An isoleucine on one of the target's helices sat in the middle of this binding site, with a hydrophobic patch to one side and an acidic loop to the other. The target was a DUF982 domain-containing protein from the Rhizobium/Agrobacterium group, and its partner was a 66-residue minibinder. All structures, gains, losses and ties described here were computed rather than measured.

Target sequence: MQRLGVMDWHRSEDFAPLMLVMSGKEEHRLVTSLREIAEALIVAWPTDDGEEYMAAVKICLDAIYGNIPAKAARAALIRAAEEAGIPVITVVH

Starting binder: MFRSKRYVKSFEELEEYSKEFHIWAKEEAEREARENGLSEEEKQALISRSLSRAELKKKLFILLNQ

Computed backbone of the complex, before any changes:
């Protein structure tokens, strides 16, 4: 067993995919894992000062360290996207 | 971690950005304090909040590079 507080980008990847419609122009970013959540928040995000945005950054860090489930970071990303006006597409039904 | 050239470039840009942001945050708090008559304690709280937010983003960026 390798459960010694190690960061594990892979162990938290089983969450439902979502699609962020970034910056118009049909630019879409598919997010299926903690790593892709972090990439969206750090590399692609259009703002850097929203309350939900900062909450998502913090929750993502906590999830990477294994303190909370990856699904919490997914939910936080959705709230941050809503705050920033980024449309989110999920699998319905 | 990131194998793109942008990632290497982005890490260097993040370090430069972090230094410039710290300077900017202090200057903005000084201006806010003058314009709104903030106490020294209120000014330091503004600086601390701005820097704490930037440090969280920097932590996440560093993890992405591992």
């Amino acid at each position: 067993m390798q459960r010694l507080g190690v960061m594990d980008w892979h162990r938290s990847e089983d969450f439902a995919p979502l699609m962020l419609v970034m910056s118009g122009k049909e630019e879409h970013r598919l997010v299926t894992s903690l790593r892709e959540i972090a990439e969206a928040l750090i590399v692609a995000w259009p703002t850097d000062d929203g309350e939900e945005y900062m909450a998502a950054v913090k929750i993502c860090l906590d999830a990477i360290y294994g303190n909370i489930p990856a699904k919490a970071a997914r939910a936080a990303l959705i709230r941050a996207a809503e705050e920033a006006g980024i449309p989110v597409i999920t699998v319905v039904h | 971690m990131f194998r793109s050239k942008r990632y290497v470039k982005s890490f260097e840009e993040l370090e430069e950005y972090s230094k410039e942001f710290h300077i900017w945050a202090k200057e903005e708090a000084e201006r806010e304090a003058r314009e709104n008559g903030l106490s020294e304690e209120e000014k330091q709280a503004l600086i601390s909040r701005s820097l704490s937010r930037a440090e969280l983003k920097k932590k996440l960026f560093i993890l992405l590079n591992q």

The binder met the target with its second helix. Binder residues K57, L60, F61 and L64 gathered around that isoleucine, target I42, while R53 and K57 formed salt bridges with target E51 and D48, respectively. Binder L56 lay against target M54, and L63 reached target M7, W9, I64 and Y65. Each variant was made from the running best, initially this starting design, and compared with it.

The predicted effect of K59E was neutral for binding. The lysine, on the binder's second helix, had rested against target L61. Glutamate kept that contact and also met target Y65, forming a hydrogen bond, but the cost of stripping water from a carboxylate may have offset the benefit. The swap was not kept.

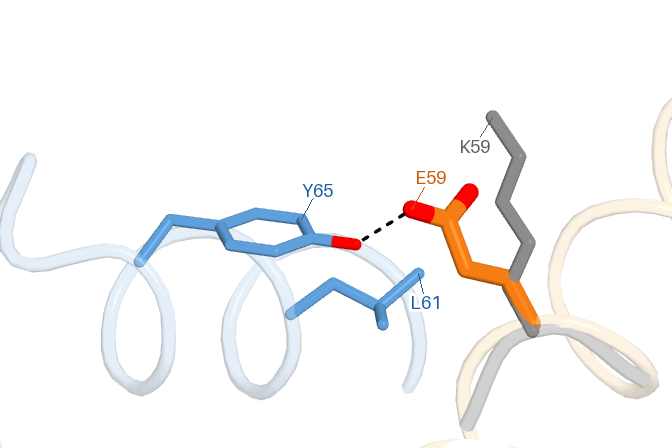
K59E beside target L61 and Y65, with the old side chain in gray, the new one in orange and target residues in blue. These views use one predicted model apiece and draw its polar contacts as dashes; the text counts only contacts that most of the models share.

F2D+Q66V was flagged as probably looser than the running best. Both positions lay in loops at the binder's ends, where F2 had no lasting contact with the target and Q66 only grazed target M7. The variant could not be placed reliably on the target, a result those sparse contacts did not explain.

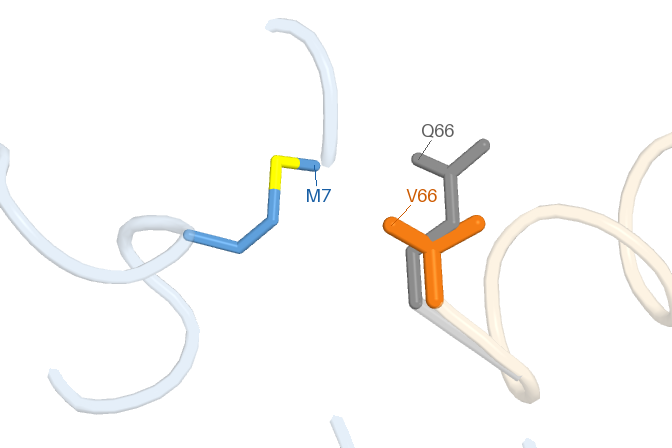
Q66V, shown with target M7.

With L64H, the binder's predicted affinity fell. The leucine, near the end of the second helix, had nestled against target R35, A38, E39 and I42, with a backbone hydrogen bond to R35. No dependable bound arrangement emerged for histidine, whose flat, polar ring was presumably a poor substitute for a branched hydrocarbon.

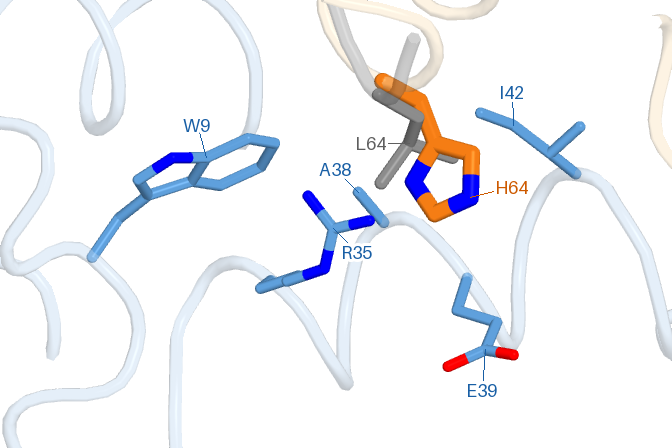
L64H among target W9, R35, A38, E39 and I42.

Our calculations indicated that F61A disfavored complex formation. The phenyl ring had reached from the second helix onto target I42, and without it the binder's placement became uncertain. A methyl group was probably too small to cover that hydrophobic side chain.

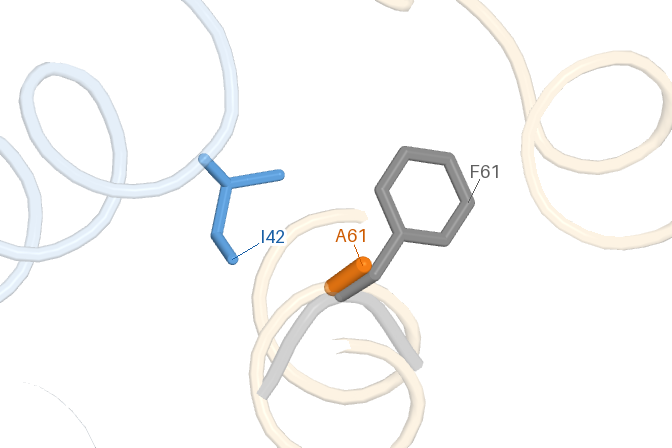
F61A next to target I42.

F61W, for its part, improved the predicted affinity. Tryptophan lay on target I42 as phenylalanine had, and binder K57 gained a hydrogen bond to the backbone of target D48. The broader ring may have covered the isoleucine better and settled the helix against the acidic loop. This variant became the running best.

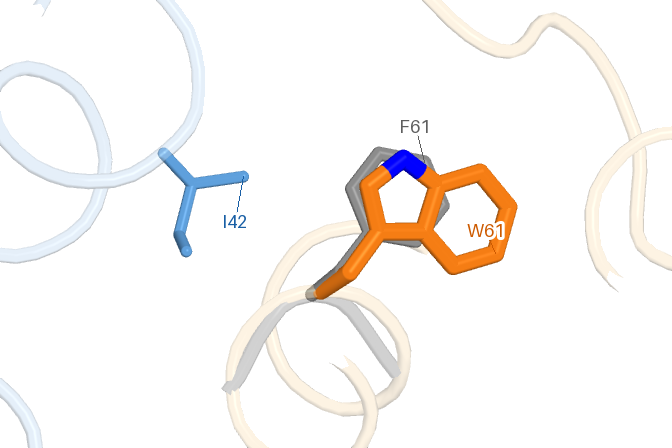
F61W next to target I42.

The takeaway for L56Y was that modelled binding deteriorated. At this second-helix position, leucine had touched target M54, whereas tyrosine lay against K58 and L61. Binder R53 and K57 also lost their hydrogen bonds to the backbone of target G50 and D48, respectively, suggesting that the bulkier side chain had nudged the helix away from the loop.

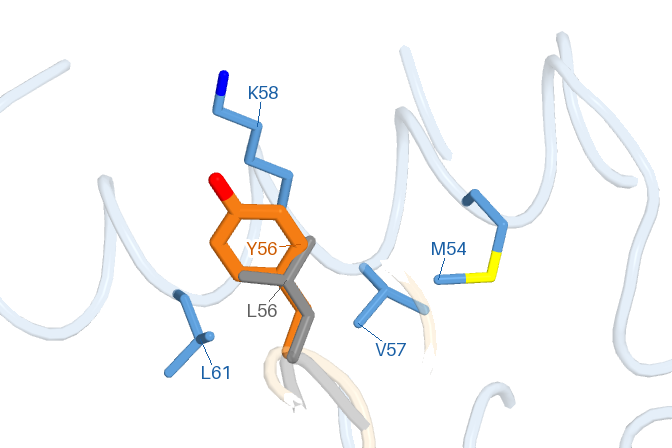
L56Y with target M54, V57, K58 and L61.

The computed effect of A54H+K59E was favorable for binding. E59 again added a hydrogen bond to target Y65 while staying against L61. Binder position 54, on the same helix, made no persistent target contact before or after, and binder K57 slipped off target I42. K59E alone had been neutral, but that was before W61 was present, so neither swap could be given the credit. Both joined the running best.

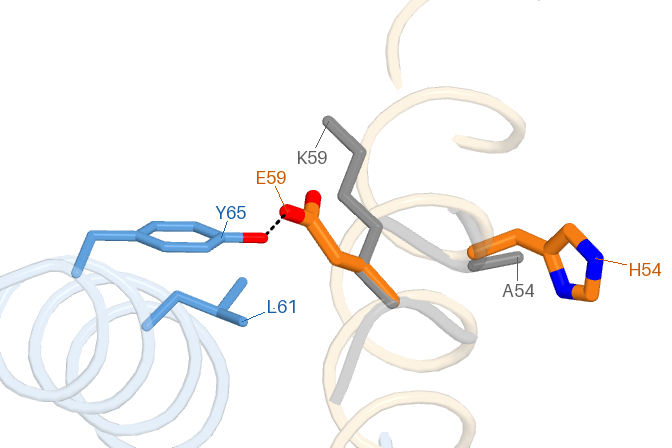
The A54H+K59E variant, with target L61 and Y65.

L60W+Q66W was flagged as probably far looser than the running best. Binder L60 had sat at the heart of the hydrophobic patch, among target A38, I42, V57, C60 and L61, while the terminal Q66 had no regular partner. The variant gave no trustworthy model of the complex. Crowding by an indole at position 60 seemed the likelier cause, although the swaps were not separated.

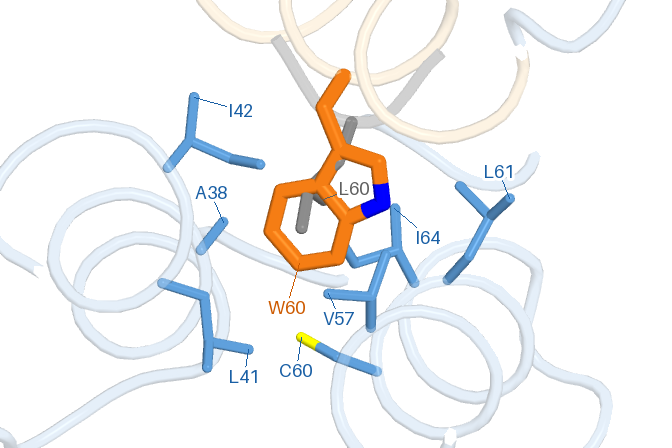
L60W among target A38, L41, I42, V57, C60, L61 and I64.

When the binder was modified through E59D, its predicted affinity held steady. The shorter aspartate still touched target L61 but lost both the packing and the hydrogen bond with Y65. That bond therefore seemed to contribute little, in keeping with the neutral result for K59E alone. The running best retained glutamate.

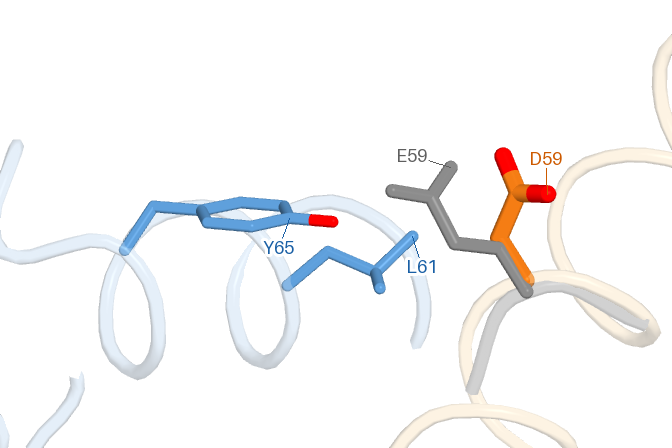
E59D beside target L61 and Y65.

By our calculations, L64K disfavored formation of the complex. Lysine made a salt bridge with target E39 and stayed on I42, but gave up leucine's contacts with W9, R35 and A38, including the backbone hydrogen bond. Binder L60 picked up target L41. Apparently neither that nor the new charge pair repaid the lost packing.

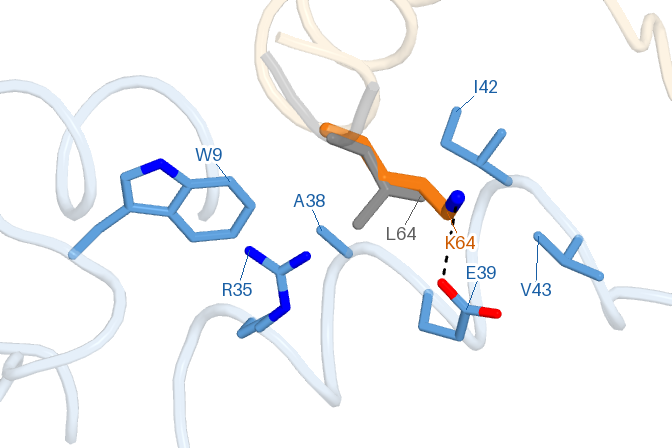
L64K with target W9, R35, A38, E39, I42 and V43.

As for L64E, it weakened the predicted affinity. Leucine's contacts disappeared, the new carboxylate lay near the like charge of target E39, and the binder sat differently on the target. Repulsion may have contributed, but since histidine and lysine had also fared worse, the common cause was probably the loss of a well-fitted nonpolar side chain.

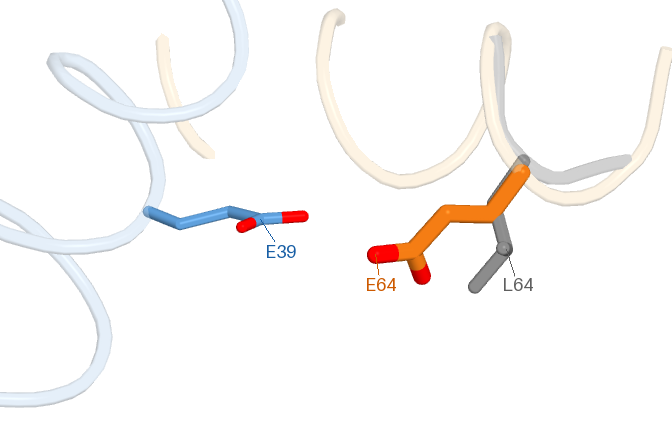
L64E near target E39, with the old binder laid onto the new pose.

The upshot of K5A+L56F was that modelled binding held steady. K5, in the binder's N-terminal loop, had only brushed target I42 and D48, and alanine made no lasting contact. Phenylalanine at 56 kept target K58 and L61, which leucine by now also reached, but lost M54, while binder L60 gained target L41. The swaps may have been individually harmless or may have cancelled out, and neither was kept.

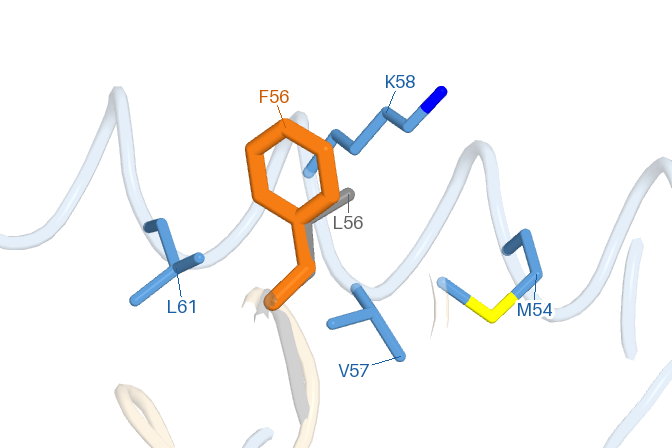
L56F with target M54, V57, K58 and L61.

The predicted effect of K5I was strongly favorable for binding. Where lysine had skimmed the surface, isoleucine packed against target I42, and neighboring binder R6 gained a hydrogen bond to the backbone of target W45. A branched hydrophobic side chain plausibly anchored the loop, giving the binder a foothold outside its second helix. K5I was carried into the running best.

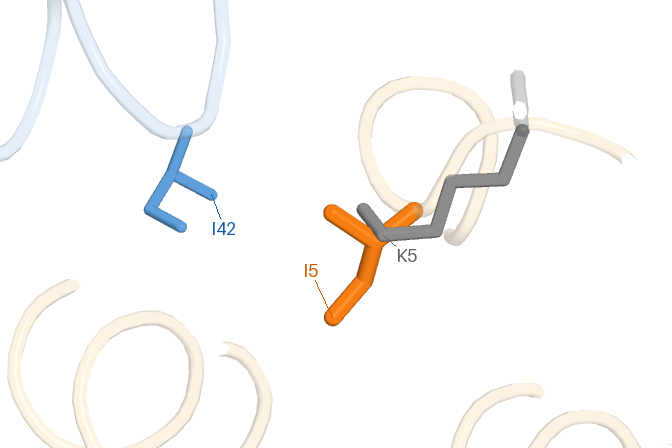
K5I beside target I42, with the old binder laid onto the new pose.

L60F was flagged as probably much looser than the running best. Phenylalanine kept target A38, I42, C60 and L61, lost L41, and added V57 and I64, while binder R6 gained a hydrogen bond to the backbone of target V43. Binder W61, however, came off target I42. The larger ring may have propped the interface open despite its wider reach, which would also fit the earlier result with tryptophan here.

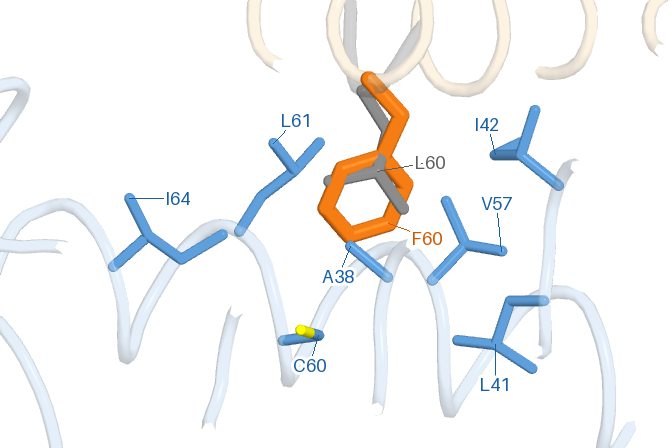
L60F among target A38, L41, I42, V57, C60, L61 and I64.

With I5V+R53I, the binder's computed affinity fell. Valine scarcely reached target I42, and isoleucine at 53 lay on target M54 and V57 without arginine's salt bridge to E51 or hydrogen bond to the D49 backbone. Binder R6 moved its hydrogen bond from the backbone of target W45 to that of V43, and binder L56 and K57 lost target M54 as binder R49 gained it. Either the looser loop or the lost polar contacts could have been responsible.

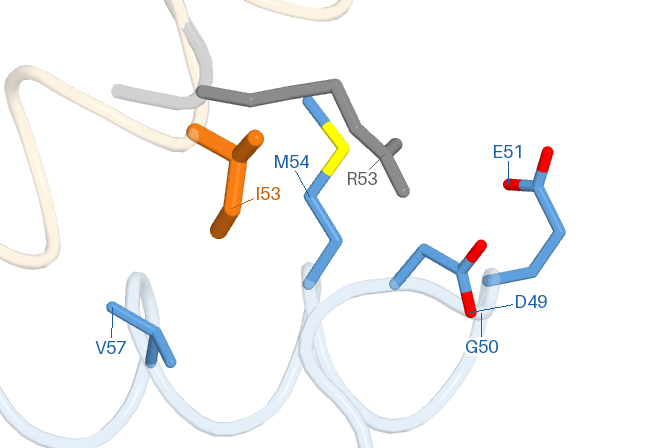
R53I with target D49, G50, E51, M54 and V57.

Our calculations indicated that W61Y was neutral toward complex formation. Tyrosine rested on target I42 just as tryptophan had. Taken with the alanine result, this suggested a need for an aromatic face, though the contacts did not explain why tyrosine matched tryptophan when phenylalanine had not. W61 stayed.

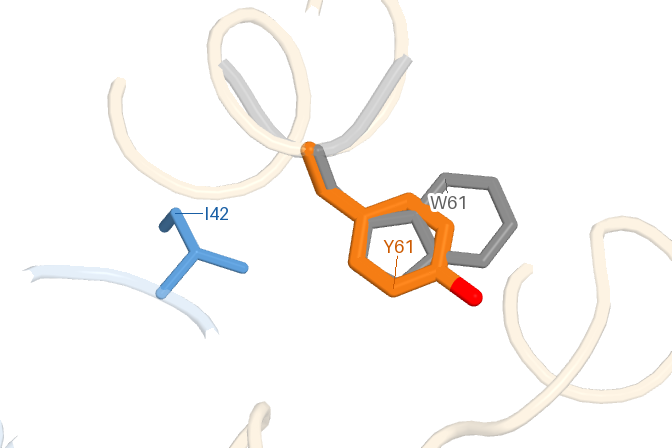
W61Y next to target I42.

R53Y+K57E, in turn, weakened the predicted affinity. Tyrosine kept target M54 but lost arginine's links to D49 and E51. Glutamate at 57 touched target I42 and hydrogen-bonded to the target's Y53, yet it put a negative charge beside D48, where lysine had made a salt bridge and a hydrogen bond to the backbone. Binder L56 also lost target M54. Removing both positive charges from beside an acidic loop was the likely problem, though each swap's share was unknown.

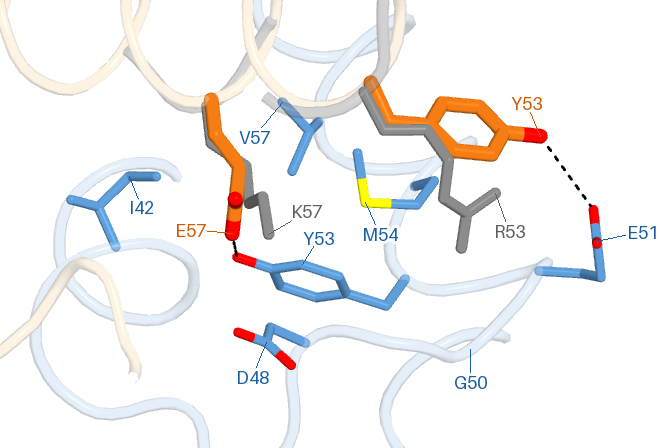
R53Y+K57E with target I42, D48, G50, E51, Y53, M54 and V57.

The takeaway for I5T+L56F was that modelled binding deteriorated sharply. Threonine, smaller and more polar than isoleucine, made only glancing contact with target I42. Phenylalanine kept target M54 and L61 and added K58. Because L56F had earlier been part of a neutral pair, suspicion fell mainly on I5T, but neither swap was tried alone.

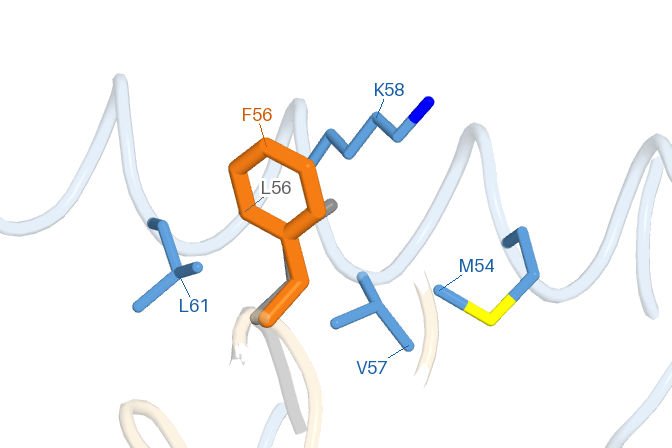
L56F, shown with target M54, V57, K58 and L61.

The computed effect of R6K was neutral for binding. Lysine preserved the binder loop's packing against target V43 but dropped the hydrogen bond to the W45 backbone. That bond thus appeared dispensable, hinting that the gain from K5I owed more to the isoleucine's own packing. Arginine was retained.

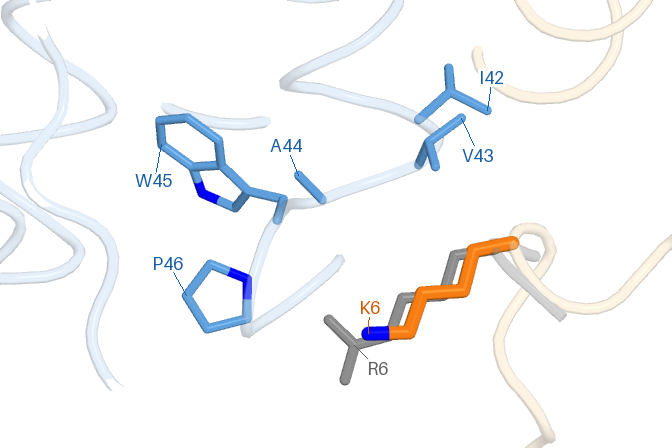
R6K with target I42, V43, A44, W45 and P46.

The best design overall was K5I+A54H+K59E+F61W. It was predicted to bind far better than the starting design, and its interface was modelled with confidence.

Final binder: MFRSIRYVKSFEELEEYSKEFHIWAKEEAEREARENGLSEEEKQALISRSLSRHELKKELWILLNQ

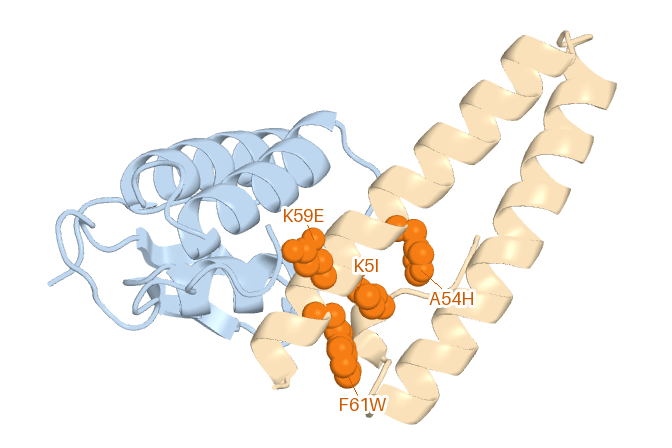
The whole final complex, with the target in pale blue, the binder in pale orange and side chains that differ from the start as orange spheres.

Taken together, the predictions favored a binder that enclosed target I42 with hydrophobic side chains of suitable size: isoleucine at loop position 5, tryptophan or tyrosine at 61, and leucine at 60 and 64. They also favored positive charge facing target D48 and E51, supplied by binder K57 and R53 and joined in the final model by R49, although none of these was varied alone. Leucine at binder position 56 was never bettered, and L63 lay against target I64 and Y65 but went untested. Binder positions 6 and 59 tolerated similar side chains even at the cost of a hydrogen bond, and the role of H54 remained unexplained.

The changes to avoid, by these predictions, were aromatic bulk at binder position 60, polar or charged residues at 64, alanine at 61 and tyrosine at 56. On the less direct evidence of paired swaps, they also argued against replacing I5 with a smaller or more polar residue, and against giving up the positive charges that faced the target's acidic loop.